The target, a DUF1858 domain-containing protein from bacteria: MSAQITLDTQIEDLVKNYPEAVGFLTRHGIRCIRCGEPLWCSLGELLDQDGVDDPHQLVTELNDFLKRK
The starting binder, a nanobody, with residues numbered sequentially along the chain: QVQLQESGGGLVQAGGSLRLSCAASGRTDDLSMMGWFRKAPGKEREFVAAINLRTGIIYYADSVKGRFAFSRDNAKNTVYLQMNSLKPEDTAVYYCVAKESYYDSSGRYRATDYWGQGTQVTVSS

Co-folded model of the target and the binder:
Amino acid sequence: MSAQITLDTQIEDLVKNYPEAVGFLTRHGIRCIRCGEPLWCSLGELLDQDGVDDPHQLVTELNDFLKRK
Amino acid sequence: QVQLQESGGGLVQAGGSLRLSCAASGRTDDLSMMGWFRKAPGKEREFVAAINLRTGIIYYADSVKGRFAFSRDNAKNTVYLQMNSLKPEDTAVYYCVAKESYYDSSGRYRATDYWGQGTQVTVSS
Repeated sequence: MSAQITLDTQIEDLVKNYPEAVGFLTRHGIRCIRCGEPLWCSLGELLDQDGVDDPHQLVTELNDFLKRK
Repeated sequence: QVQLQESGGGLVQAGGSLRLSCAASGRTDDLSMMGWFRKAPGKEREFVAAINLRTGIIYYADSVKGRFAFSRDNAKNTVYLQMNSLKPEDTAVYYCVAKESYYDSSGRYRATDYWGQGTQVTVSS
């Protein structure tokens, strides 16, 4: 079974394993570079730094987007 | 609220090995990551290795892959870094780091890093 992306997913894993997720985040104004160290940064932390209002909803939409692939 | 106790640093000749340990205590239920950073004089602090405690996935910096091995003792909230084939370039203060992440009372995602005091690793040529 493939792993679902969660708020605990490391940004490094997101970038390496789900390259289409990077595009999704960019379209939502979210820049993975803000993490500084993607190996020590979770998606939840990145979304908080970028001021995302509803990170749970964004993760739901991201997973739905990736499933359609 | 999380205390980190490091051990295992020291002086070793190039090609040698050291094993670092870091024990976490206190309120450890919300820890999401544990790992190691290092700081050498004149260089920026750099990531070395870590485990995501919720997924079990272990990460290494490219500079240490194949030489360093990360492990954990689940029963004791303790992580280890076995450092083999040490080079003078590995000389640094090594810091244990833990990330606590949780949802606060308002439902907002929070993450906090806790840092150990550091342990000196010196690799002589």

The structures and the outcomes given here were all computed, and no affinity was measured, so "better" and "worse" describe predictions only.

The first variant carried R54->K + S106->Y + D113->R. It was predicted to bind worse than the starting design, which remained the template. In the template, R54 in CDR2 lay against the target's D8 and formed a salt bridge with it. D113, late in CDR3, hydrogen-bonded to the target's W40 and rested against its ring, while S106, also in CDR3, had no steady contact. The variant could not be placed on the target with confidence, so its new contacts cannot be read. One possible reason is size: arginine is far longer than the aspartate that fitted beside W40. With three replacements made together, the blame cannot be assigned.

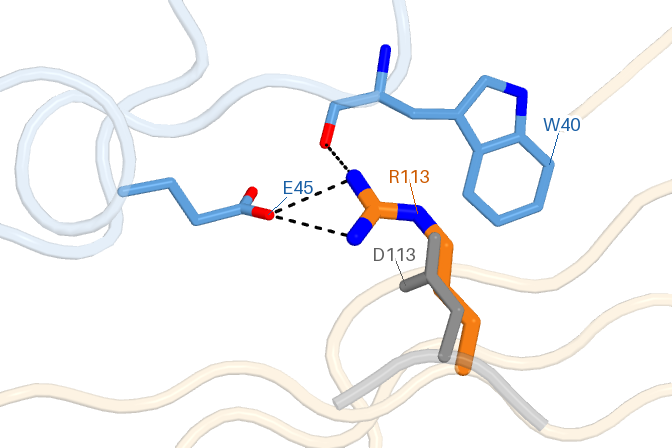
Close-up of D113->R with target residues W40 and E45, showing the old side chain in gray, the new one in orange and the target in blue. Dashes in these pictures mark polar contacts in a single prediction; only those that persist from model to model count as bonds in the text.

Next came R54->K + A111->V. This variant was predicted to bind better than the starting design, and both replacements were carried forward in a new template. K54 kept the salt bridge to the target's D8, and V111 in CDR3 stayed against E45, as A111 had. Around them the contacts were reshuffled. S101 now hydrogen-bonded to D8, the backbone of G107 to H56, and the Y109 side chain to the backbone of L7. In exchange, N52 lost its hydrogen bonds to Q10 and the backbone of D8, and Y59 moved off Q10. Lysine probably served at position 54 because it keeps the positive charge that faces D8. How much each replacement contributed is unknown.

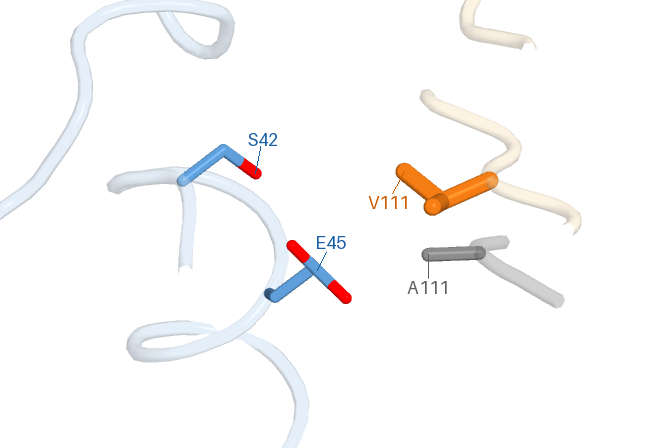
Close-up of A111->V with target residues S42 and E45.

The following variant combined S101->D + Y103->W, both in CDR3. It was predicted to bind worse, and the template stood. S101 had hydrogen-bonded to the target's D8, whereas D101 set a second negative charge near that acid. W103 still covered L7 and H56, much as Y103 had. Elsewhere, N52 regained its bonds to Q10 and the backbone of D8, and Y59 met Q10 again, but G107 lost H56 and Y109 lost its hydrogen bonds to D8 and the backbone of L7. Repulsion between D101 and D8 is a likely contributor, although the tryptophan was not tested separately.

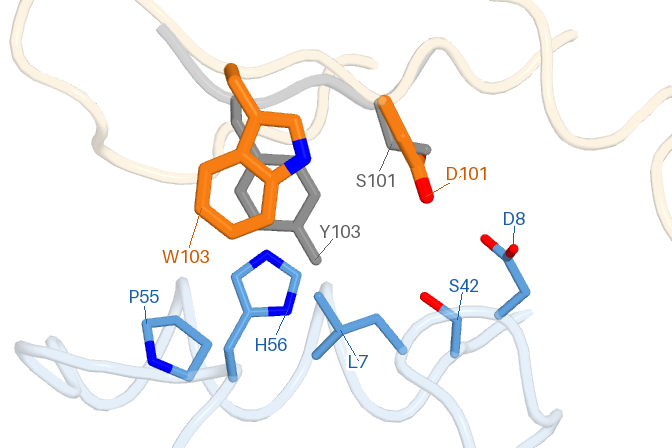
Close-up of S101->D and Y103->W, with the old binder laid onto the new pose and target residues L7, D8, S42, P55 and H56 drawn.

T55->H + D113->H paired a CDR2 position with a CDR3 one. The variant was predicted to bind much worse, so the template was unchanged. T55 had made no steady contact with the target. D113 had its hydrogen bond and close packing with W40, despite sitting near the like-charged E45. No trustworthy placement emerged for the variant, which leaves the new contacts unknown. Histidine is bulkier than aspartate and may have fitted poorly beside W40, but T55->H could also have done the harm.

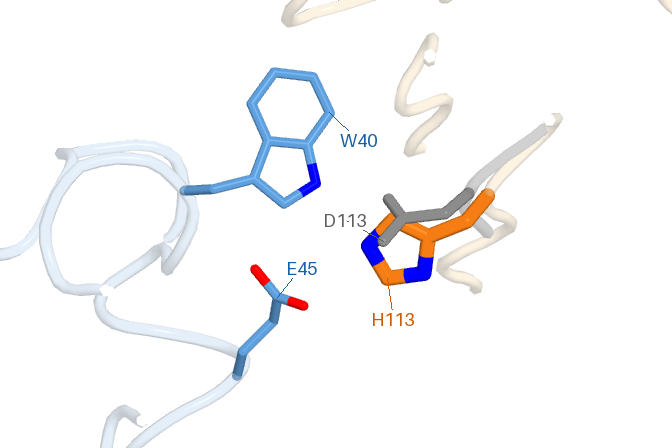
Close-up of D113->H, with the variant laid onto the earlier design's pose and target residues W40 and E45 drawn.

D113->H appeared again in the next variant, S101->A + D113->H. The prediction was worse binding, and the template was kept. This time the interface could be read. A101 had only slight contact with the target's D8, and the hydrogen bond made by S101 was gone. H113 kept its hydrogen bond and packing with W40 and added a hydrogen bond to E45, while Y59 gained contact with Q10. On paper, position 113 had lost nothing. The missing S101 bond may account for part of the decline, since alanine has no polar group to replace it, but the contacts do not settle the matter.

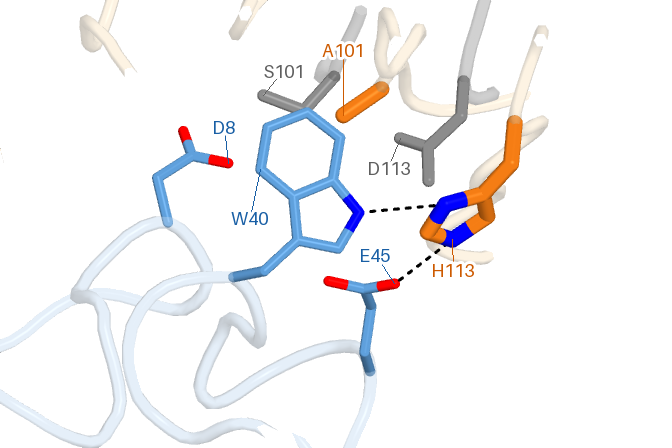
Close-up of S101->A and D113->H with target residues D8, W40 and E45.

Attention then moved to CDR1, with M33->P + G35->H. This variant was predicted to bind much worse, and the template did not change. M33 had laid its hydrophobic side chain against the target's Q10 and W40, and G35 had only a slight contact with W40. The model gave no reliable arrangement for the new residues. Glycine has no side chain beyond a hydrogen, so histidine may simply have been too large for the space at position 35. The proline at 33 remains an equally open suspect.

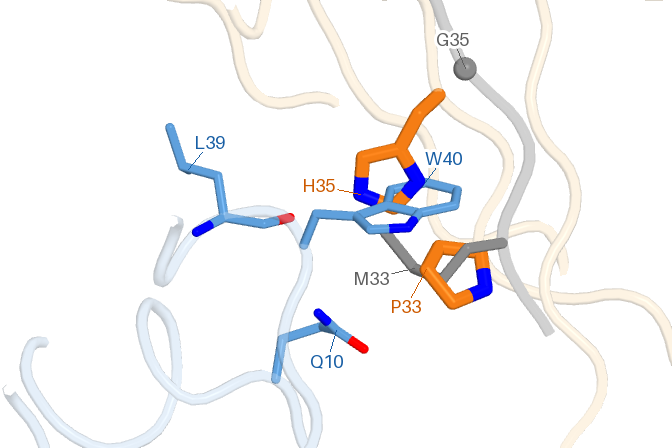
Close-up of M33->P and G35->H, with the variant laid onto the earlier design's pose and target residues Q10, L39 and W40 drawn.

V97->T + D113->L altered two CDR3 residues that both met the target's W40. Much worse binding was predicted, and the template stayed in place. V97 had offered W40 a purely hydrophobic surface, and D113 had contributed a hydrogen bond as well as packing. The variant's pose was too uncertain to show what replaced them. Threonine is close to valine in size but more polar, which may suit the tryptophan less well; leucine, for its part, cannot make a side-chain hydrogen bond. The two effects were not separated.

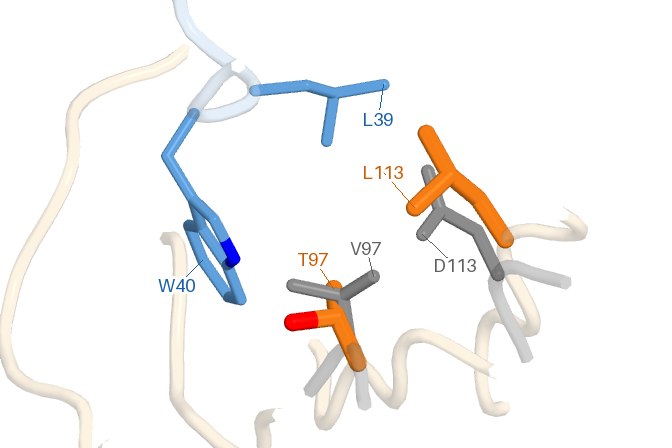
Close-up of V97->T and D113->L with target residues L39 and W40.

Three replacements followed: N52->D + V111->A + D113->H. The variant was predicted to bind much worse, and the template held. N52 in CDR2 had no steady contact in this template, V111 lay against the target's E45, and D113 bonded to and packed against W40. The new interface could not be modelled with confidence. Shrinking V111 back to alanine removed some hydrophobic surface near E45, which may have mattered, but any of the three could have contributed.

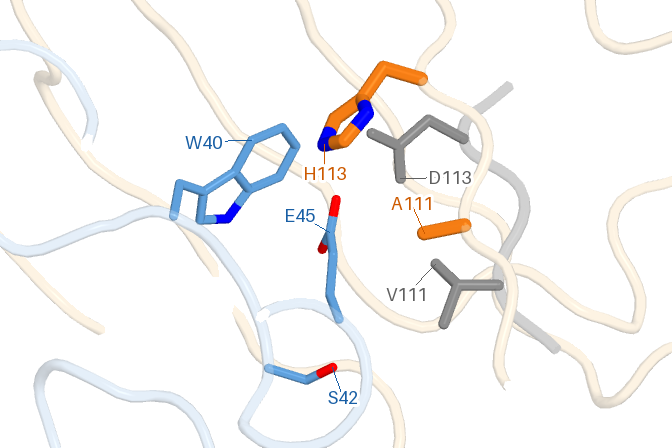
Close-up of V111->A and D113->H with target residues W40, S42 and E45.

Another triple, Y59->Q + S101->I + Y103->F, spanned CDR2 and CDR3. It was predicted to bind much worse, leaving the template as it was. Y59 had hydrogen-bonded to the target's D13 and packed against D13 and L39. S101 had bonded to D8, and Y103 had covered L7 and H56. None of the replacements could be placed reliably. Glutamine is polar but lacks the aromatic ring that Y59 laid against L39, a plausible loss, though not one that can be singled out here.

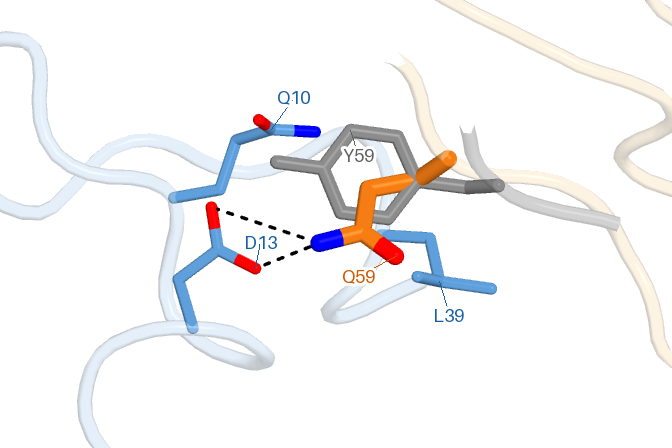
Close-up of Y59->Q with target residues Q10, D13 and L39.

G35->V + Y109->I joined a CDR1 replacement to one in CDR3. Predicted binding was much worse, and the template was retained. Y109 had been among the busiest binder residues: it packed against the target's L7 and G44 and hydrogen-bonded to D8, S42 and the backbone of L7. Isoleucine has neither the ring nor the hydroxyl group, so those hydrogen bonds could not have survived. That offers a reasonable explanation, but G35->V also added bulk near W40, and the variant had no dependable pose to help decide between them.

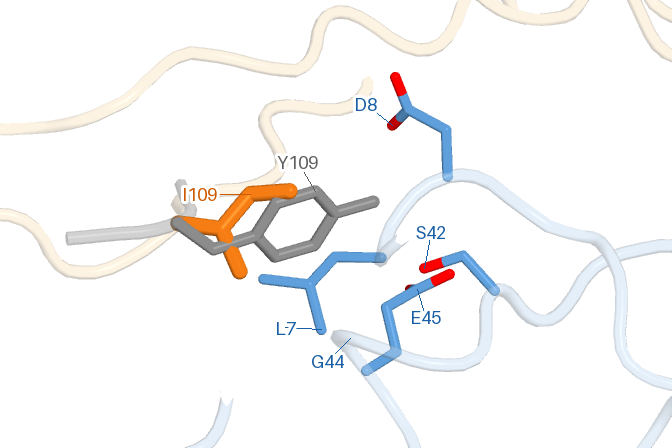
Close-up of Y109->I, with the variant laid onto the earlier design's pose and target residues L7, D8, S42, G44 and E45 drawn.

Y103->W + D113->R brought back two replacements in a new pairing. The variant was predicted to bind worse, and the template remained. W103 kept L7 and H56 and added P55. R113 formed a salt bridge with the target's E45, hydrogen-bonded to the backbone of P38 and W40, and packed against E37 and P38. Yet the binder had moved: F37 exchanged W40 for P38 and L39, F47 lost E37 and L39, and M33 picked up L39. The long arginine may have forced that shift, at the expense of the framework's fit. New contacts at the altered residues did not guarantee a better prediction.

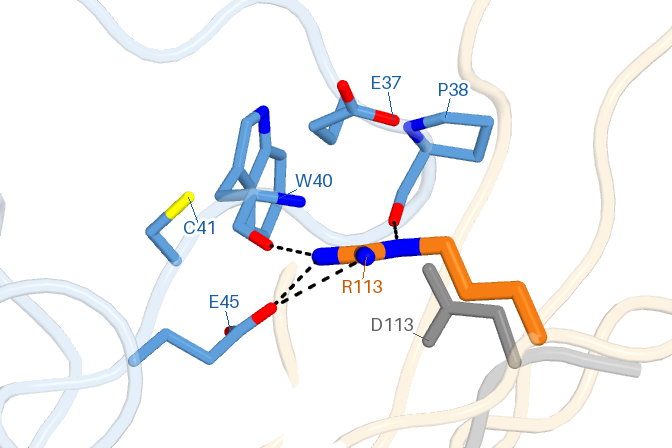
Close-up of D113->R with target residues E37, P38, W40, C41 and E45.

The next variant was G35->L + D113->E. It was predicted to bind much worse, with no change of template. G35 had touched the target's W40 only lightly, and D113 had bonded to and packed against the same residue. No confident placement was obtained. Glutamate keeps the negative charge of aspartate but is longer, so charge alone may not have been enough at position 113. The larger leucine at 35 could equally have been responsible.

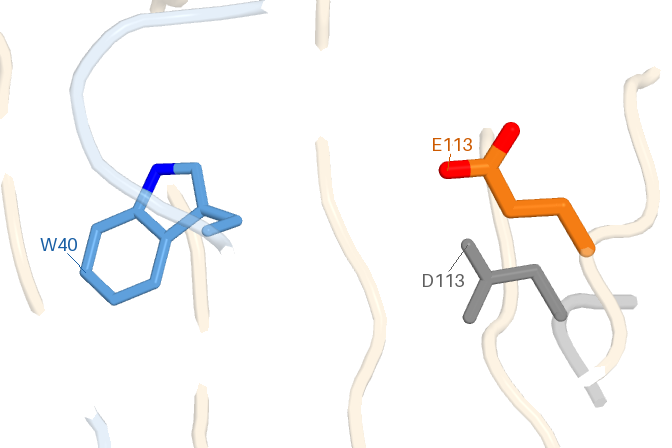
Close-up of D113->E with target residue W40.

V111->A + D113->H repeated the earlier triple without its N52 replacement. It too was predicted to bind much worse, and the template survived. The starting contacts were the same, V111 against the target's E45 and D113 with W40, and again the modelled interface was too uncertain to read. The comparison still teaches something: N52->D was not needed for a large predicted loss. The smaller alanine may have left E45 less well covered, but V111->A and D113->H were still not separated.

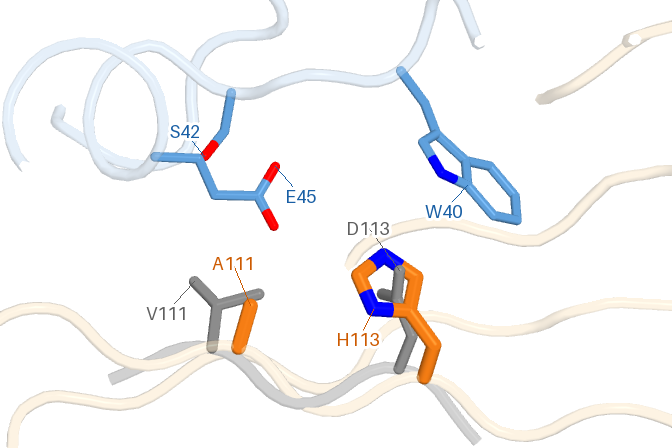
Close-up of V111->A and D113->H with target residues W40, S42 and E45.

G35->T + D113->E kept the glutamate and changed its partner. The outcome was again much worse predicted binding, and the template continued. G35 and D113 had the same contacts with the target's W40 as before, and the variant gave no reliable view of their replacements. Threonine is smaller than leucine but still larger than glycine, so crowding at position 35 remains a fair inference. Because glutamate was present both times, it cannot be cleared.

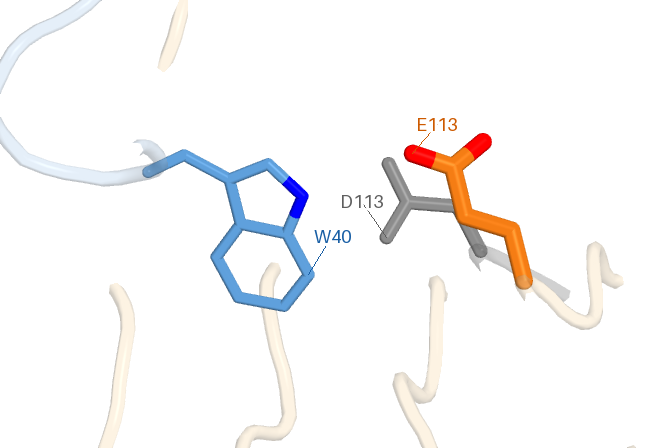
Close-up of D113->E, with the variant laid onto the earlier design's pose and target residue W40 drawn.

M33->Y + V111->Y placed two tyrosines at the interface. The variant was predicted to bind worse, and the template was not replaced. Y33 kept the contacts of M33 with the target's Q10 and W40 and added a hydrogen bond to the backbone of D8. Y111 still met E45 and gained both packing and a hydrogen bond with D48. Y59 also touched Q10. Every listed change was a gain, so the contacts do not explain the decline.

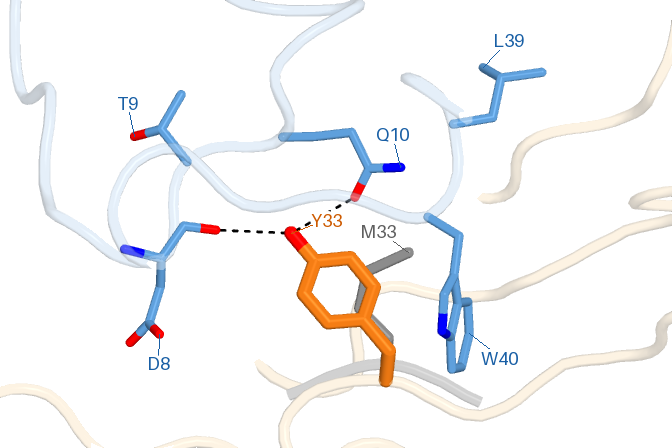
Close-up of M33->Y with target residues D8, T9, Q10, L39 and W40.

L53->W + E100->T changed one residue in CDR2 and one in CDR3. It was predicted to bind better, and both replacements entered the template. Neither position had a steady contact with the target before or after. The one recorded gain was nearby, where K99 now packed against E45. Removing the negative charge of E100 may have suited a surface that presents D8, D13, E45 and D48, but this is tentative. The contacts explain little, and the tryptophan's share is unknown.

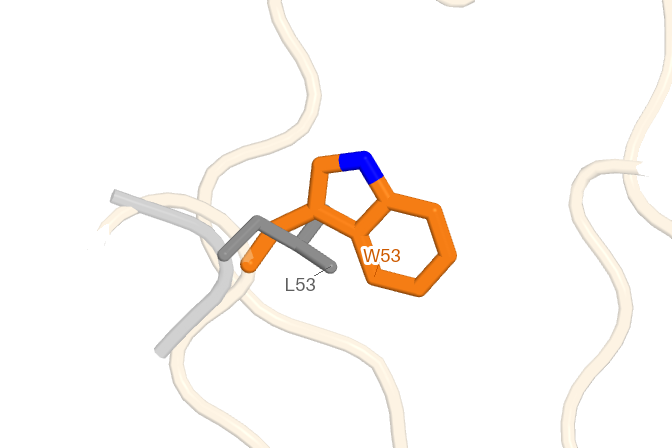
Close-up of L53->W, where no target residue is close enough to be drawn.

V97->T + Y103->F + Y109->H altered three CDR3 contacts at once. Predicted binding was much worse, and the template was left alone. V97 had packed against the target's W40, Y103 against L7 and H56, and Y109 against L7 and G44, with hydrogen bonds to D8, S42 and the backbone of L7. The variant could not be positioned with confidence. Both tyrosine replacements removed a hydroxyl group, and threonine made the surface facing W40 more polar. Loss of well-matched chemistry is a fair inference, but no single culprit emerges.

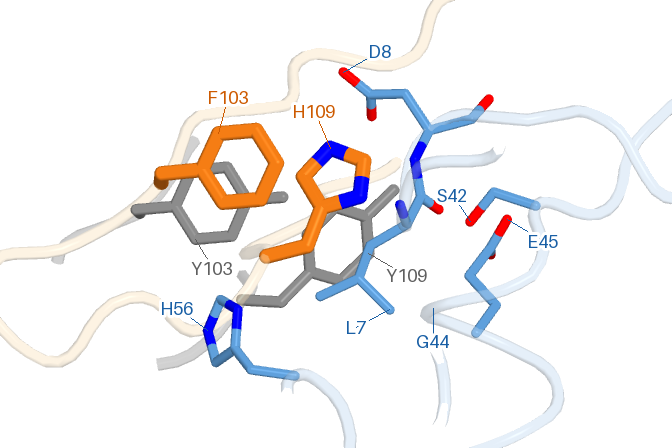
Close-up of Y103->F and Y109->H, with the variant laid onto the earlier design's pose and target residues L7, D8, S42, G44, E45 and H56 drawn.

A98->Q + Y103->R + S106->Y also lay entirely in CDR3. The variant was predicted to bind better, and all three replacements were adopted. Q98 had the same slight contact with the target's W40 as A98, and Y106, like S106, had no steady contact. R103 gave up the packing of Y103 on L7 and H56 but hydrogen-bonded to H56. Elsewhere, S32 took up a hydrogen bond to D8, N52 bonded to the backbone of D8, and M33 reached S42. S101 lost its bond to D8, Y109 its bond to the backbone of L7, and K99 its packing on E45. Arginine's positive charge may suit this acidic surface, but the trio was never split.

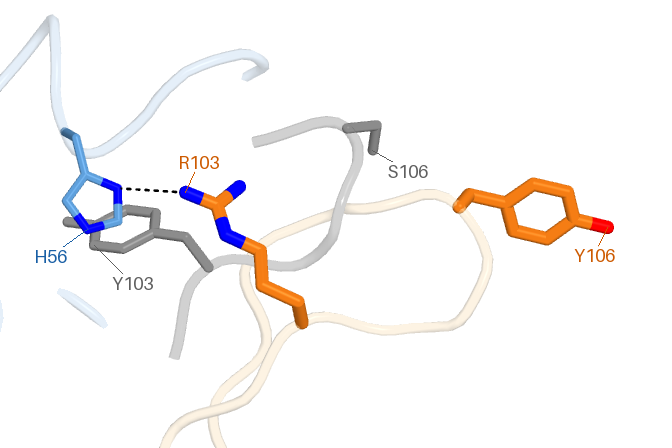
Close-up of Y103->R and S106->Y, with the old binder laid onto the new pose and target residue H56 drawn.

That variant was the best design overall, predicted to bind far better than the start. It carried R54->K, A111->V, L53->W, E100->T, A98->Q, Y103->R and S106->Y: QVQLQESGGGLVQAGGSLRLSCAASGRTDDLSMMGWFRKAPGKEREFVAAINWKTGIIYYADSVKGRFAFSRDNAKNTVYLQMNSLKPEDTAVYYCVQKTSYRDSYGRYRVTDYWGQGTQVTVSS

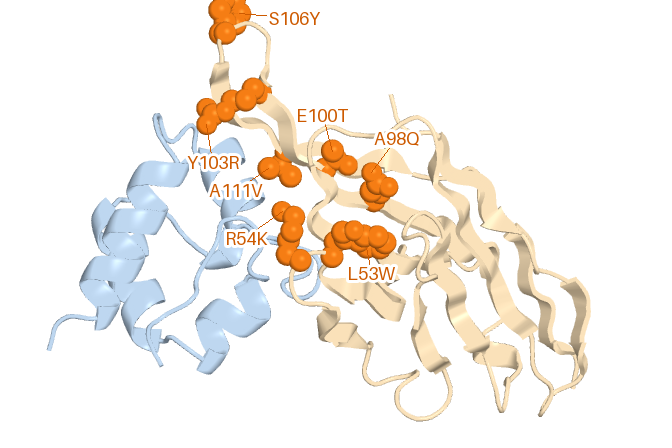
The whole final complex, with the target in pale blue, the binder in pale orange and the side chains that differ from the start shown as orange spheres.

What did this target want from a binder, as far as the predictions go? At its centre was W40, which they favored meeting with a hydrophobic group: M33, F37, F47, A50 and V97 all packed there. Both variants with the more polar V97->T were predicted much worse, always with other changes present. Position 35, beside this cluster, seemed to need glycine, as histidine, valine, leucine and threonine all appeared in much worse variants, though never alone.

D113 is best left as the short acid that bonds to W40. Arginine, histidine, leucine and glutamate, all larger, came only with worse or much worse predictions, though again always in company.

Around W40, the target's acids favored positive partners: K54 for D8, K99 for E45 and R110 for D48. Adding an acid near D8, as S101->D did, looks unwise, even though D30 and D113 were tolerated near acids in the final design.

Y59, with its ring on L39 and its bond to D13, and Y109, against L7, G44, P55 and H56, are both worth keeping as tyrosines. Valine at 111 was part of a better variant, while alanine and tyrosine there later accompanied losses. At 103, arginine came with a gain, whereas tryptophan and phenylalanine came only with losses. The least certain lessons concern positions 53, 98, 100 and 106, where replacements joined better variants without any clear new contact of their own.